The target is a response regulator receiver protein from Burkholderiaceae, or possibly one domain of it.

Target sequence: MNQIRQLIVVVEDDAGMGRALQRLLTVSGFDILVFDSAEAYVGASRMRVPHCLVLDVQLPGVSGPRLYEQLRYPRPPVVFITSHDDPATRNAVASAGGQELLIKPFVARDLLDAISRVAPDSGTR

Starting binder sequence: MSEIDLDDVVLWSENVSKEEIREALKRLAVRYPGKRLRIIFFDKDGKEKSVYGKAEIVDGKIKVTIEQ

Computed backbone of the complex, before any changes:
């Protein structure tokens, strides 16, 4: 019944991590778009509504949490990723409305599970 | 090597040092003690690289092994 792959949008300024996420999510059956800044994502046009966003907390310019705060409602579900597990980072994610934060490095299963938690498939368990 | 397993570690940065790999394995040892993990990253030329490693807790100490 589902003929269109769900779109995941990744905002991550590290090219190596962006490539790794693109490979992982493609193999897992998603369509992927990777942006290297919040500004690049906001400036993009004619894009399907993402099934889920994956946002790095630390981005040059506008941070991931600030990007998410400024999105118009209803916002896509989000998973945040970060290199730093500290109270300031956790507070920024929570204040922006994020419920999932993964600390780099993470196992591929943990990312896929986090996406499933925030953006479950409808009509199945 | 071109396929990603669910148990692979998705990394980060084109210039991952051996020390960063060791710290990543230590951090993952709590959740995956003694498990052989494949750490996937991309170099500056965009080529996929991987390194196998694990971290074990032996006598209350973390022991890290990095393979080729």
């Amino acid at each position: 019944m589902n003929q269109i792959r769900q779109l995941i949008v990744v905002v991550e300024d590290d090219a190596g991590m962006g490539r790794a996420l693109q490979r992982l999510l493609t193999v897992s059956g998603f369509d992927i778009l990777v942006f290297d800044s919040a500004e690049a994502y906001v400036g993009a046009s004619r894009m399907r509504v993402p099934h889920c966003l994956v946002l790095d907390v630390q981005l040059p310019g506008v941070s991931g949490p600030r990007l998410y705060e400024q999105l118009r409602y209803p916002r896509p579900p989000v998973v945040f990723i970060t290199s730093h597990d500290d109270p300031a980072t956790r507070n920024a994610v929570a204040s922006a409305g994020g419920q999932e934060l993964l600390i780099k490095p993470f196992v591929a299963r943990d990312l896929l599970d986090a996406i499933s938690r925030v953006a479950p498939d409808s009509g199945t368990r | 090597m071109s396929e990603i397993d669910l148990d692979d570690v998705v990394l980060w940065s084109e210039n991952v040092s051996k020390e960063e790999i060791r710290e990543a394995l230590k951090r993952l040892a709590v959740r995956y003690p003694g498990k052989r993990l494949r750490i996937i990253f991309f170099d500056k030329d965009g080529k996929e690289k991987s390194v196998y490693g694990k971290a074990e807790i032996v006598d209350g100490k973390i022991k890290v092994t990095i393979e080729q």

All structures and effects on binding described here are computed predictions, not measurements.

Round 1 makes the binder mutations L6P, V9T and L11V, which together are predicted to improve binding. P6 keeps a backbone hydrogen bond to target R109 and extends its packing from target L112 to A108 and R109. Binder positions 9 and 11 leave target P105: T9 pairs its backbone with target A108, while V11 pairs with F106 and rests against M17 and A108. Binder D8 and V10 made those backbone bonds at the start, so the first strand seems to slide by one residue. All three mutations are kept.

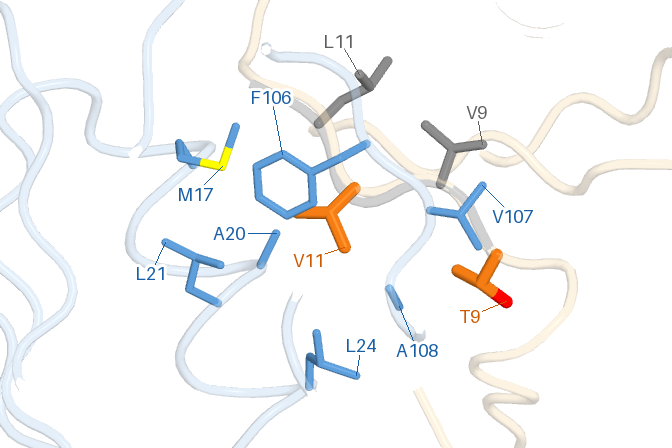
L11V and V9T near target M17, F106 and A108, with old side chains gray, new ones orange and target residues blue. These views use one predicted model apiece and draw its polar contacts as dashes; the text follows the consensus of the predictions, so the two can differ.

Round 2 tries I4L and L28F, and computed binding stays about level. In the binder's opening loop, L4 still touches target V27 but trades L24 for R23. On the binder's helix, L28 only grazed the target, whereas F28 lies against target F106 and V107. The added contact brings no net gain, and neither mutation is kept.

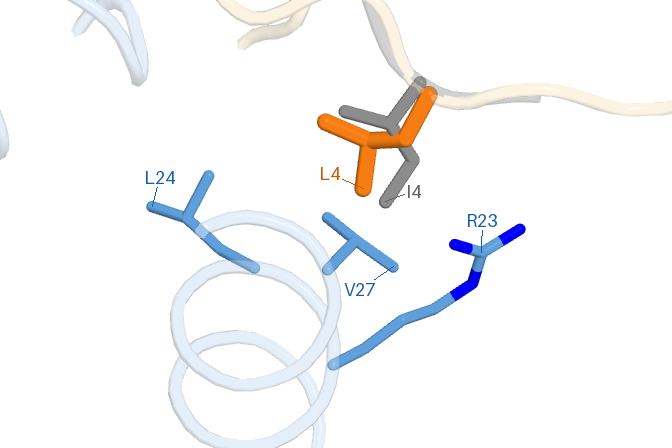
I4L beside target R23, L24 and V27.

In round 3, D7N and R31G are predicted to be harmless. Binder N7 replaces a salt bridge to target R109 with a hydrogen bond, and G31 gives up the salt bridge to target D110. Binder R27 gains contacts with target I103 and P105, which may compensate, or these charge pairs may simply contribute little. The best design so far is unchanged.

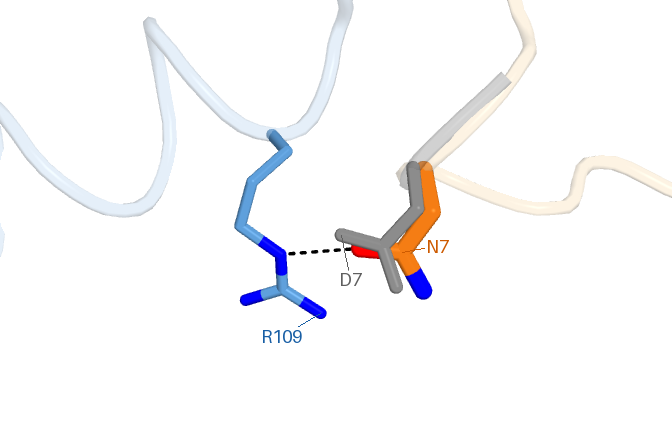
D7N next to target R109.

Round 4 pairs D7S with Y32W and is expected to reduce affinity. The short S7 scarcely reaches target R109, so the salt bridge goes. W32 lies against target V107 and R109 but loses the hydrogen bond that tyrosine made to target D110. Weakening both polar links may outweigh the extra packing, and the pair is dropped.

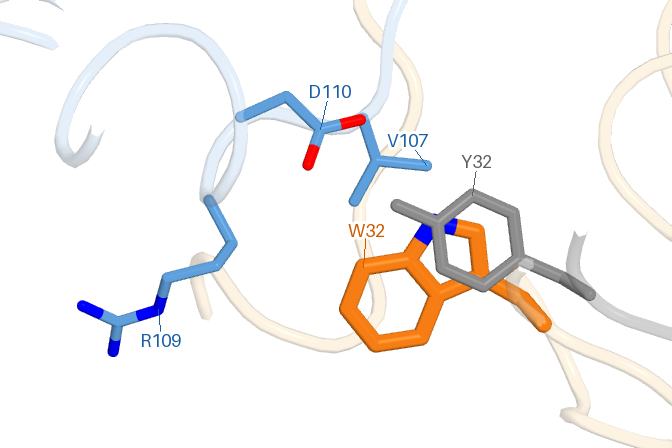
Y32W with target V107, R109 and D110.

With M1Q and L28F in round 5, computed binding goes up. Binder M1 only brushed target R23, and Q1 makes no lasting contact. F28 again covers target F106 and V107, a hydrophobic patch that plausibly suits a large aromatic ring. However, L28F gave no gain alongside I4L, so it cannot take sole credit. Both mutations are carried forward.

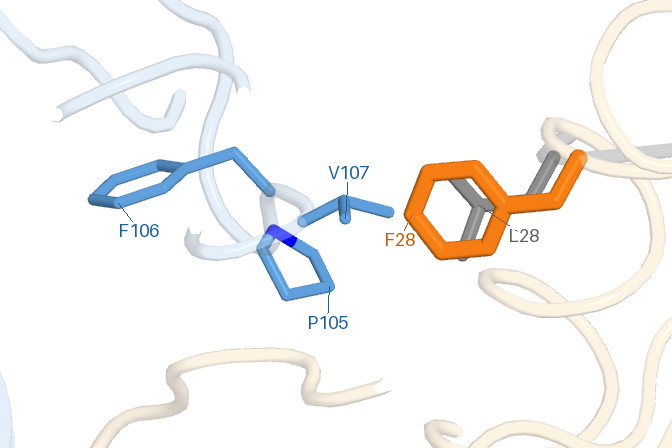
L28F against target P105, F106 and V107.

Round 6 combines V10K, F28Q and K63I, which are predicted to impair binding severely. No reliable bound structure emerges. Binder V10 and F28 covered target P105, F106 and V107, and charged or polar replacements probably suit that greasy surface poorly. K63, in the binder's fourth strand, had no steady contact to lose. The variant is discarded.

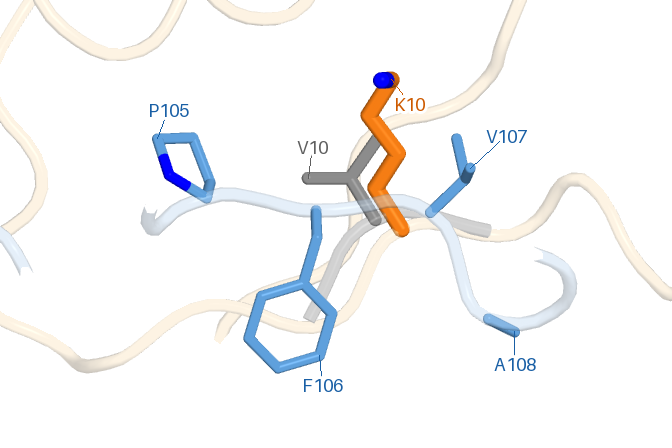
V10K near target P105, F106 and V107.

S2N, D7G and F42W, in round 7, are predicted to be harmful. Binder position 2 loses its backbone hydrogen bond to target R23, and G7 cannot form the salt bridge to target R109. On the second strand, the bulkier W42 keeps target A20 but exchanges R19 for G16. Binder V11, E14 and E48 also lose contacts, so the cost may be spread widely. None of the three is kept.

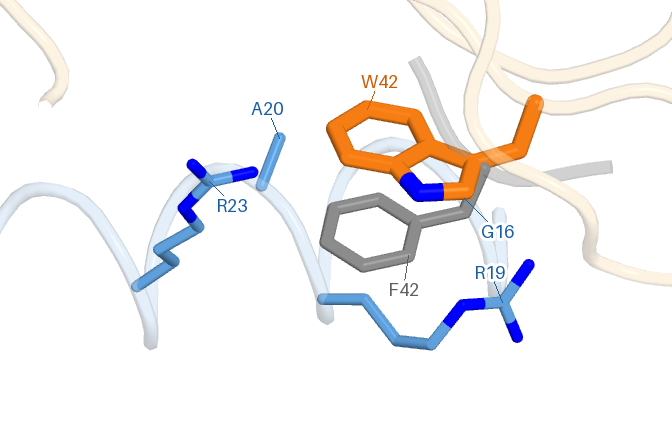
F42W beside target G16, R19 and A20.

Round 8 introduces I4L, V10I and R31K, and computed binding goes down. Binder L4 lets go of target L24, I10 adds target V107 to its contact with P105, and K31 preserves the salt bridge to target D110. The contacts offer no clear explanation for the decline, and these conservative mutations are set aside.

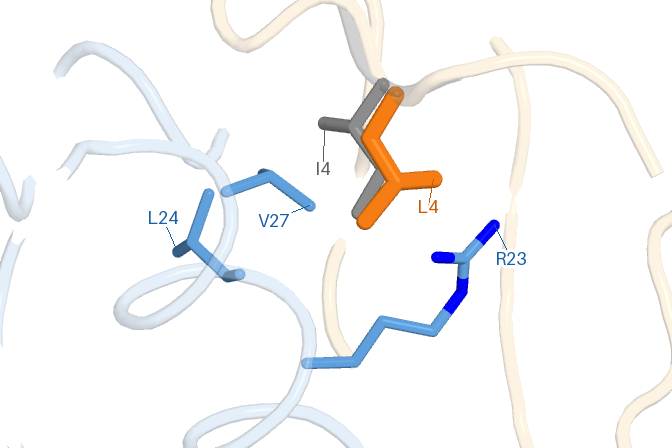
I4L with target R23, L24 and V27.

In round 9, I4E and R27I are expected to reduce affinity sharply. The binder cannot be placed with confidence. Its I4 sat against target R23, L24 and V27, a largely hydrophobic site where glutamate is probably unwelcome. Its R27 donated hydrogen bonds to the backbone of target I103 and P105, which an isoleucine side chain cannot do. Either loss could matter, and both mutations are rejected.

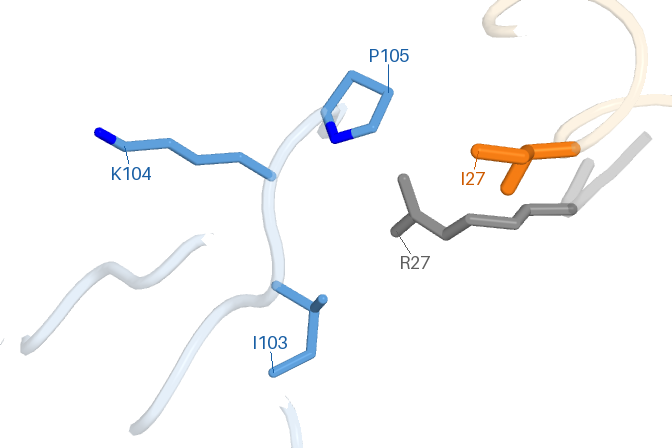
R27I near target I103, K104 and P105.

Round 10 tests S13P, Y32N and V58I, a set predicted to impair binding. Binder P13 settles against target M17, which serine only skimmed. N32 loses both the packing on target V107 and the hydrogen bond to D110, while position 58 stays clear of the target. Losing the tyrosine is the most visible cost, though proline may also strain its loop. The set is dropped.

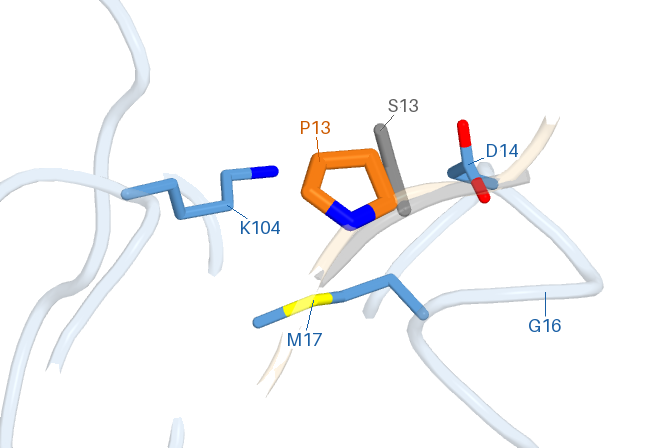
S13P beside target D14, G16 and M17.

Computed binding falls steeply with S2E, P6L and T9Y in round 11. There is no trustworthy bound model. Binder S2 had a backbone bond to target R23, while P6 and T9 held the backbone pairing with target R109 and A108. Leucine occupied position 6 at the start, so it can be accommodated in some settings, and the large Y9 may crowd the pairing. Nothing is kept.

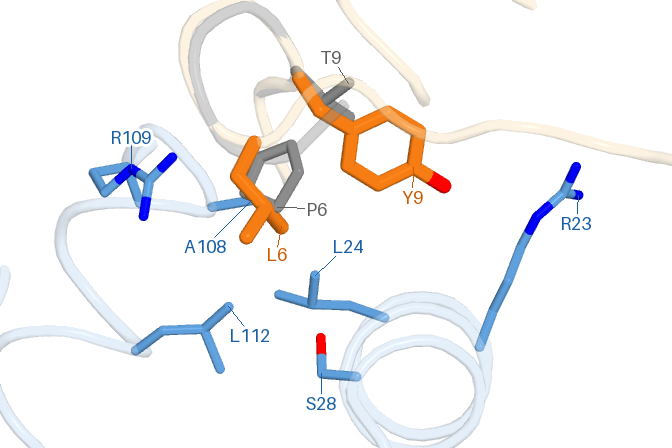
P6L and T9Y near target L24, A108, R109 and L112.

Round 12 makes I4L and V30K, with no appreciable change in predicted binding. Binder L4 holds target R23 and V27 but not L24, and S2 loses its backbone bond to R23. Position 30, on the binder's helix, has no steady target contact as either valine or lysine. Leucine seems an adequate substitute at position 4, but the best design so far stands.

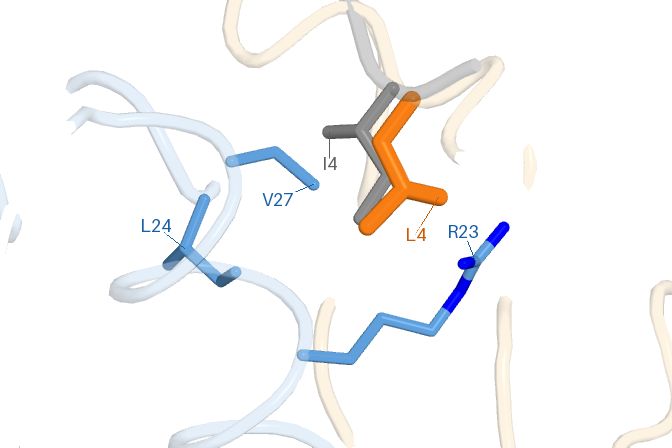
I4L alongside target R23, L24 and V27.

D7N and V10S, in round 13, are predicted to be very harmful. The modelled binding mode becomes uncertain. D7N, which removes the charge facing target R109, was tolerated in round 3, so suspicion falls on V10S. A small polar serine would cover target P105 poorly and favors a strand less than valine does. Both are discarded.

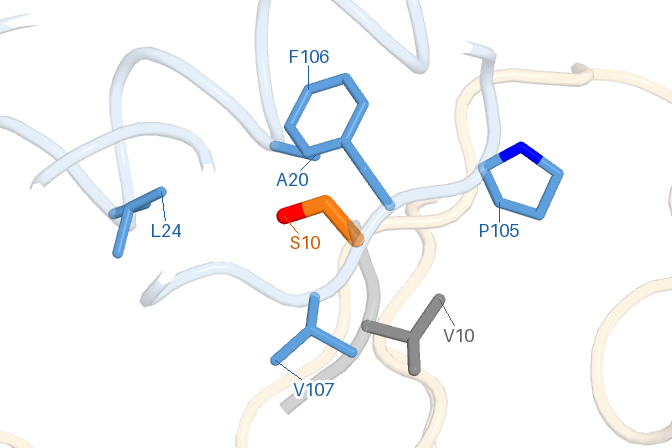
V10S, with the variant laid onto the earlier design's pose, near target P105, F106 and V107.

Round 14 brings I4A, G46Q and E48T, and is expected to reduce affinity greatly. No dependable complex is predicted. Alanine removes most of the binder side chain that met target R23, L24 and V27. On the third strand, T48 cannot replace the salt bridge to target R23, and Q46 adds bulk near target R19. Their separate effects are unknown, and all are dropped.

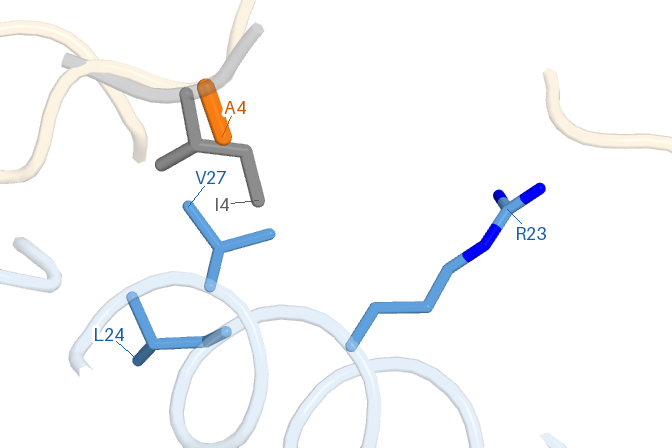
I4A near target R23, L24 and V27.

In round 15, P6M and E14K are predicted to impair binding. Binder M6 retains the backbone bond to target R109 and reaches target L24 and V27, but lacks proline's rigidity. K14 removes a like-charge pairing with target D14, yet loses a backbone bond to it, and binder V11 leaves target L21. Longer reach and a seemingly better charge are not enough, so neither mutation stays.

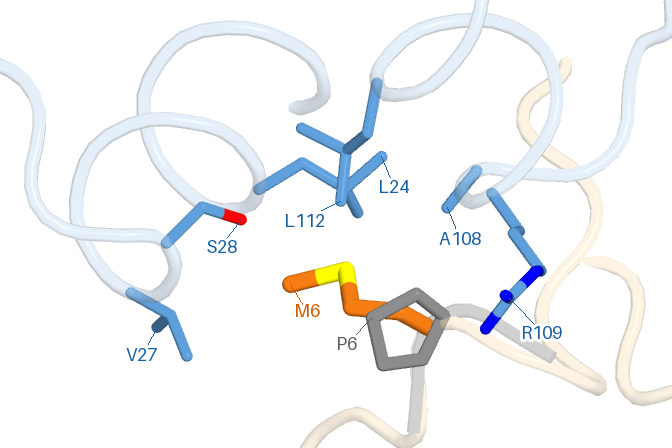
P6M among target L24, V27, R109 and L112.

With I40L and F42I in round 16, computed binding rises strongly. On the binder's second strand, L40 now grazes target A20. I42 keeps the packing on target R19 and A20, adds R23 and makes a backbone hydrogen bond to R19. Elsewhere, binder E14 gains a salt bridge to target R19, S13 bonds to target D14 and V10 reaches target F106, although S2 and V11 lose backbone bonds. The smaller, branched side chain at 42 may let the sheet sit closer to the target helix. Both mutations are kept.

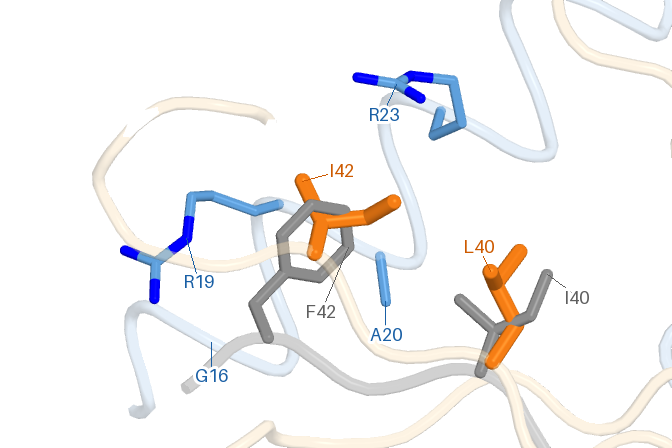
F42I and I40L facing target R19, A20 and R23.

Round 17 applies V10L and I42F, which are expected to reduce affinity. Binder L10 retains target V107 but loses P105 and F106. F42 still touches target R19, A20 and R23, but its backbone bond to R19 disappears, as does the salt bridge from binder E14. This fits a preference for isoleucine at 42, though V10L may share the cost. The pair is rejected.

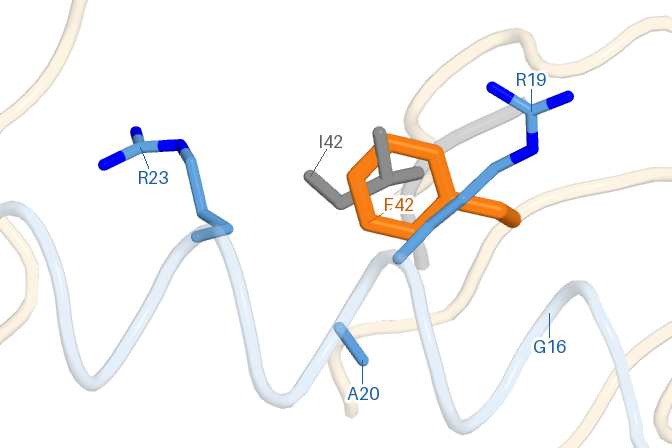
I42F beside target R19, A20 and R23.

W12F, E14A and I42F, in round 18, are predicted to impair binding heavily. Binder F12 rests on target P105 as tryptophan did. A14 cannot form the salt bridge to target R19, and F42 loses both the backbone bond to R19 and the packing on R23. The weakened hold on R19 is a plausible cause, and none of the mutations is retained.

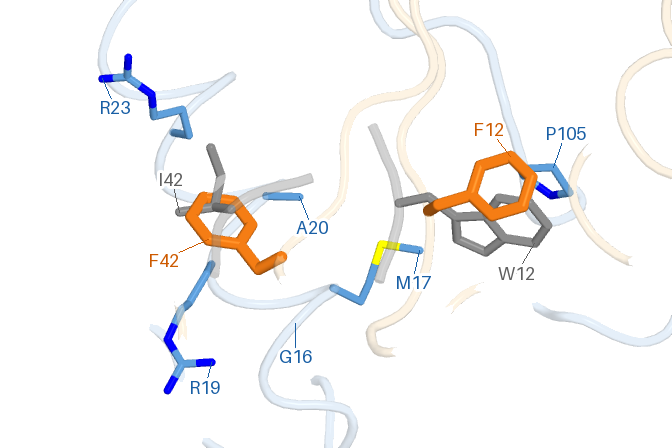
I42F and W12F with target R19, A20, R23 and P105.

Round 19 combines S13P and V30K, and computed binding drops substantially. Binder P13 lies against target D14 and M17 but loses serine's hydrogen bond to D14. Binder V10 also leaves target P105 and F106, and R27 loses its bond to P105. K30 has no steady contact and was tolerated in round 12, so a loop distorted by proline is the likelier cause. Both are discarded.

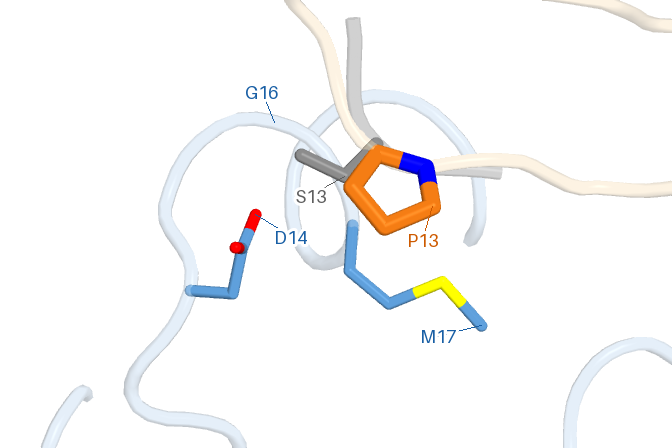
S13P next to target D14, G16 and M17.

The best design overall comes from round 16 and carries M1Q, L6P, V9T, L11V, L28F, I40L and F42I. It is predicted to bind far better than the starting design, with a confidently modelled interface.

Final binder sequence: QSEIDPDDTVVWSENVSKEEIREALKRFAVRYPGKRLRILFIDKDGKEKSVYGKAEIVDGKIKVTIEQ

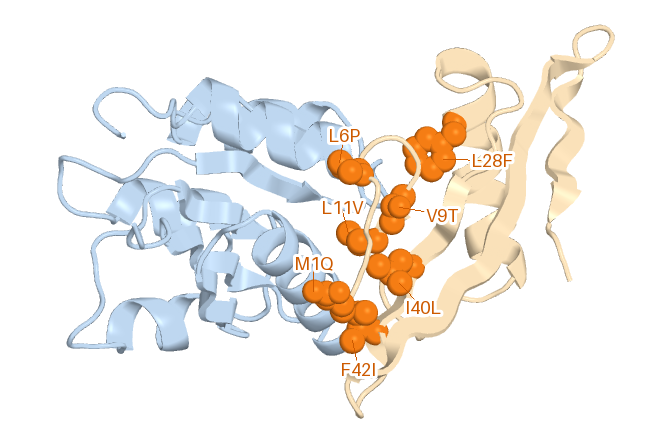
The final complex, with the target pale blue, the binder pale orange and side chains that differ from the start as orange spheres.

The predictions favor a binder that covers the target's P105–V107 loop with hydrophobic side chains and pairs its backbone with target A108 and R109. Binder V10, W12, A24, F28 and Y32 provide the cover, P6 and T9 make the pairing, and R27 bonds to the backbone of target I103 and P105. Along the target helix from R19 to V27, they favor medium-sized aliphatic side chains at binder positions 4, 11 and 42, with isoleucine apparently preferable to an aromatic ring at 42.

Around these patches, the favored design sets binder E14 and E48 against target R19 and R23, binder S13 against target D14, and binder Y32 against target D110. The salt bridges from binder D7 and R31 look more negotiable.

Although most evidence comes from combined mutations, the predictions argue against polar or charged residues at binder positions 10 and 28, a tiny or acidic residue at 4, proline at 13, extra bulk at 9, and replacing Y32 or the partners of target R19 and R23.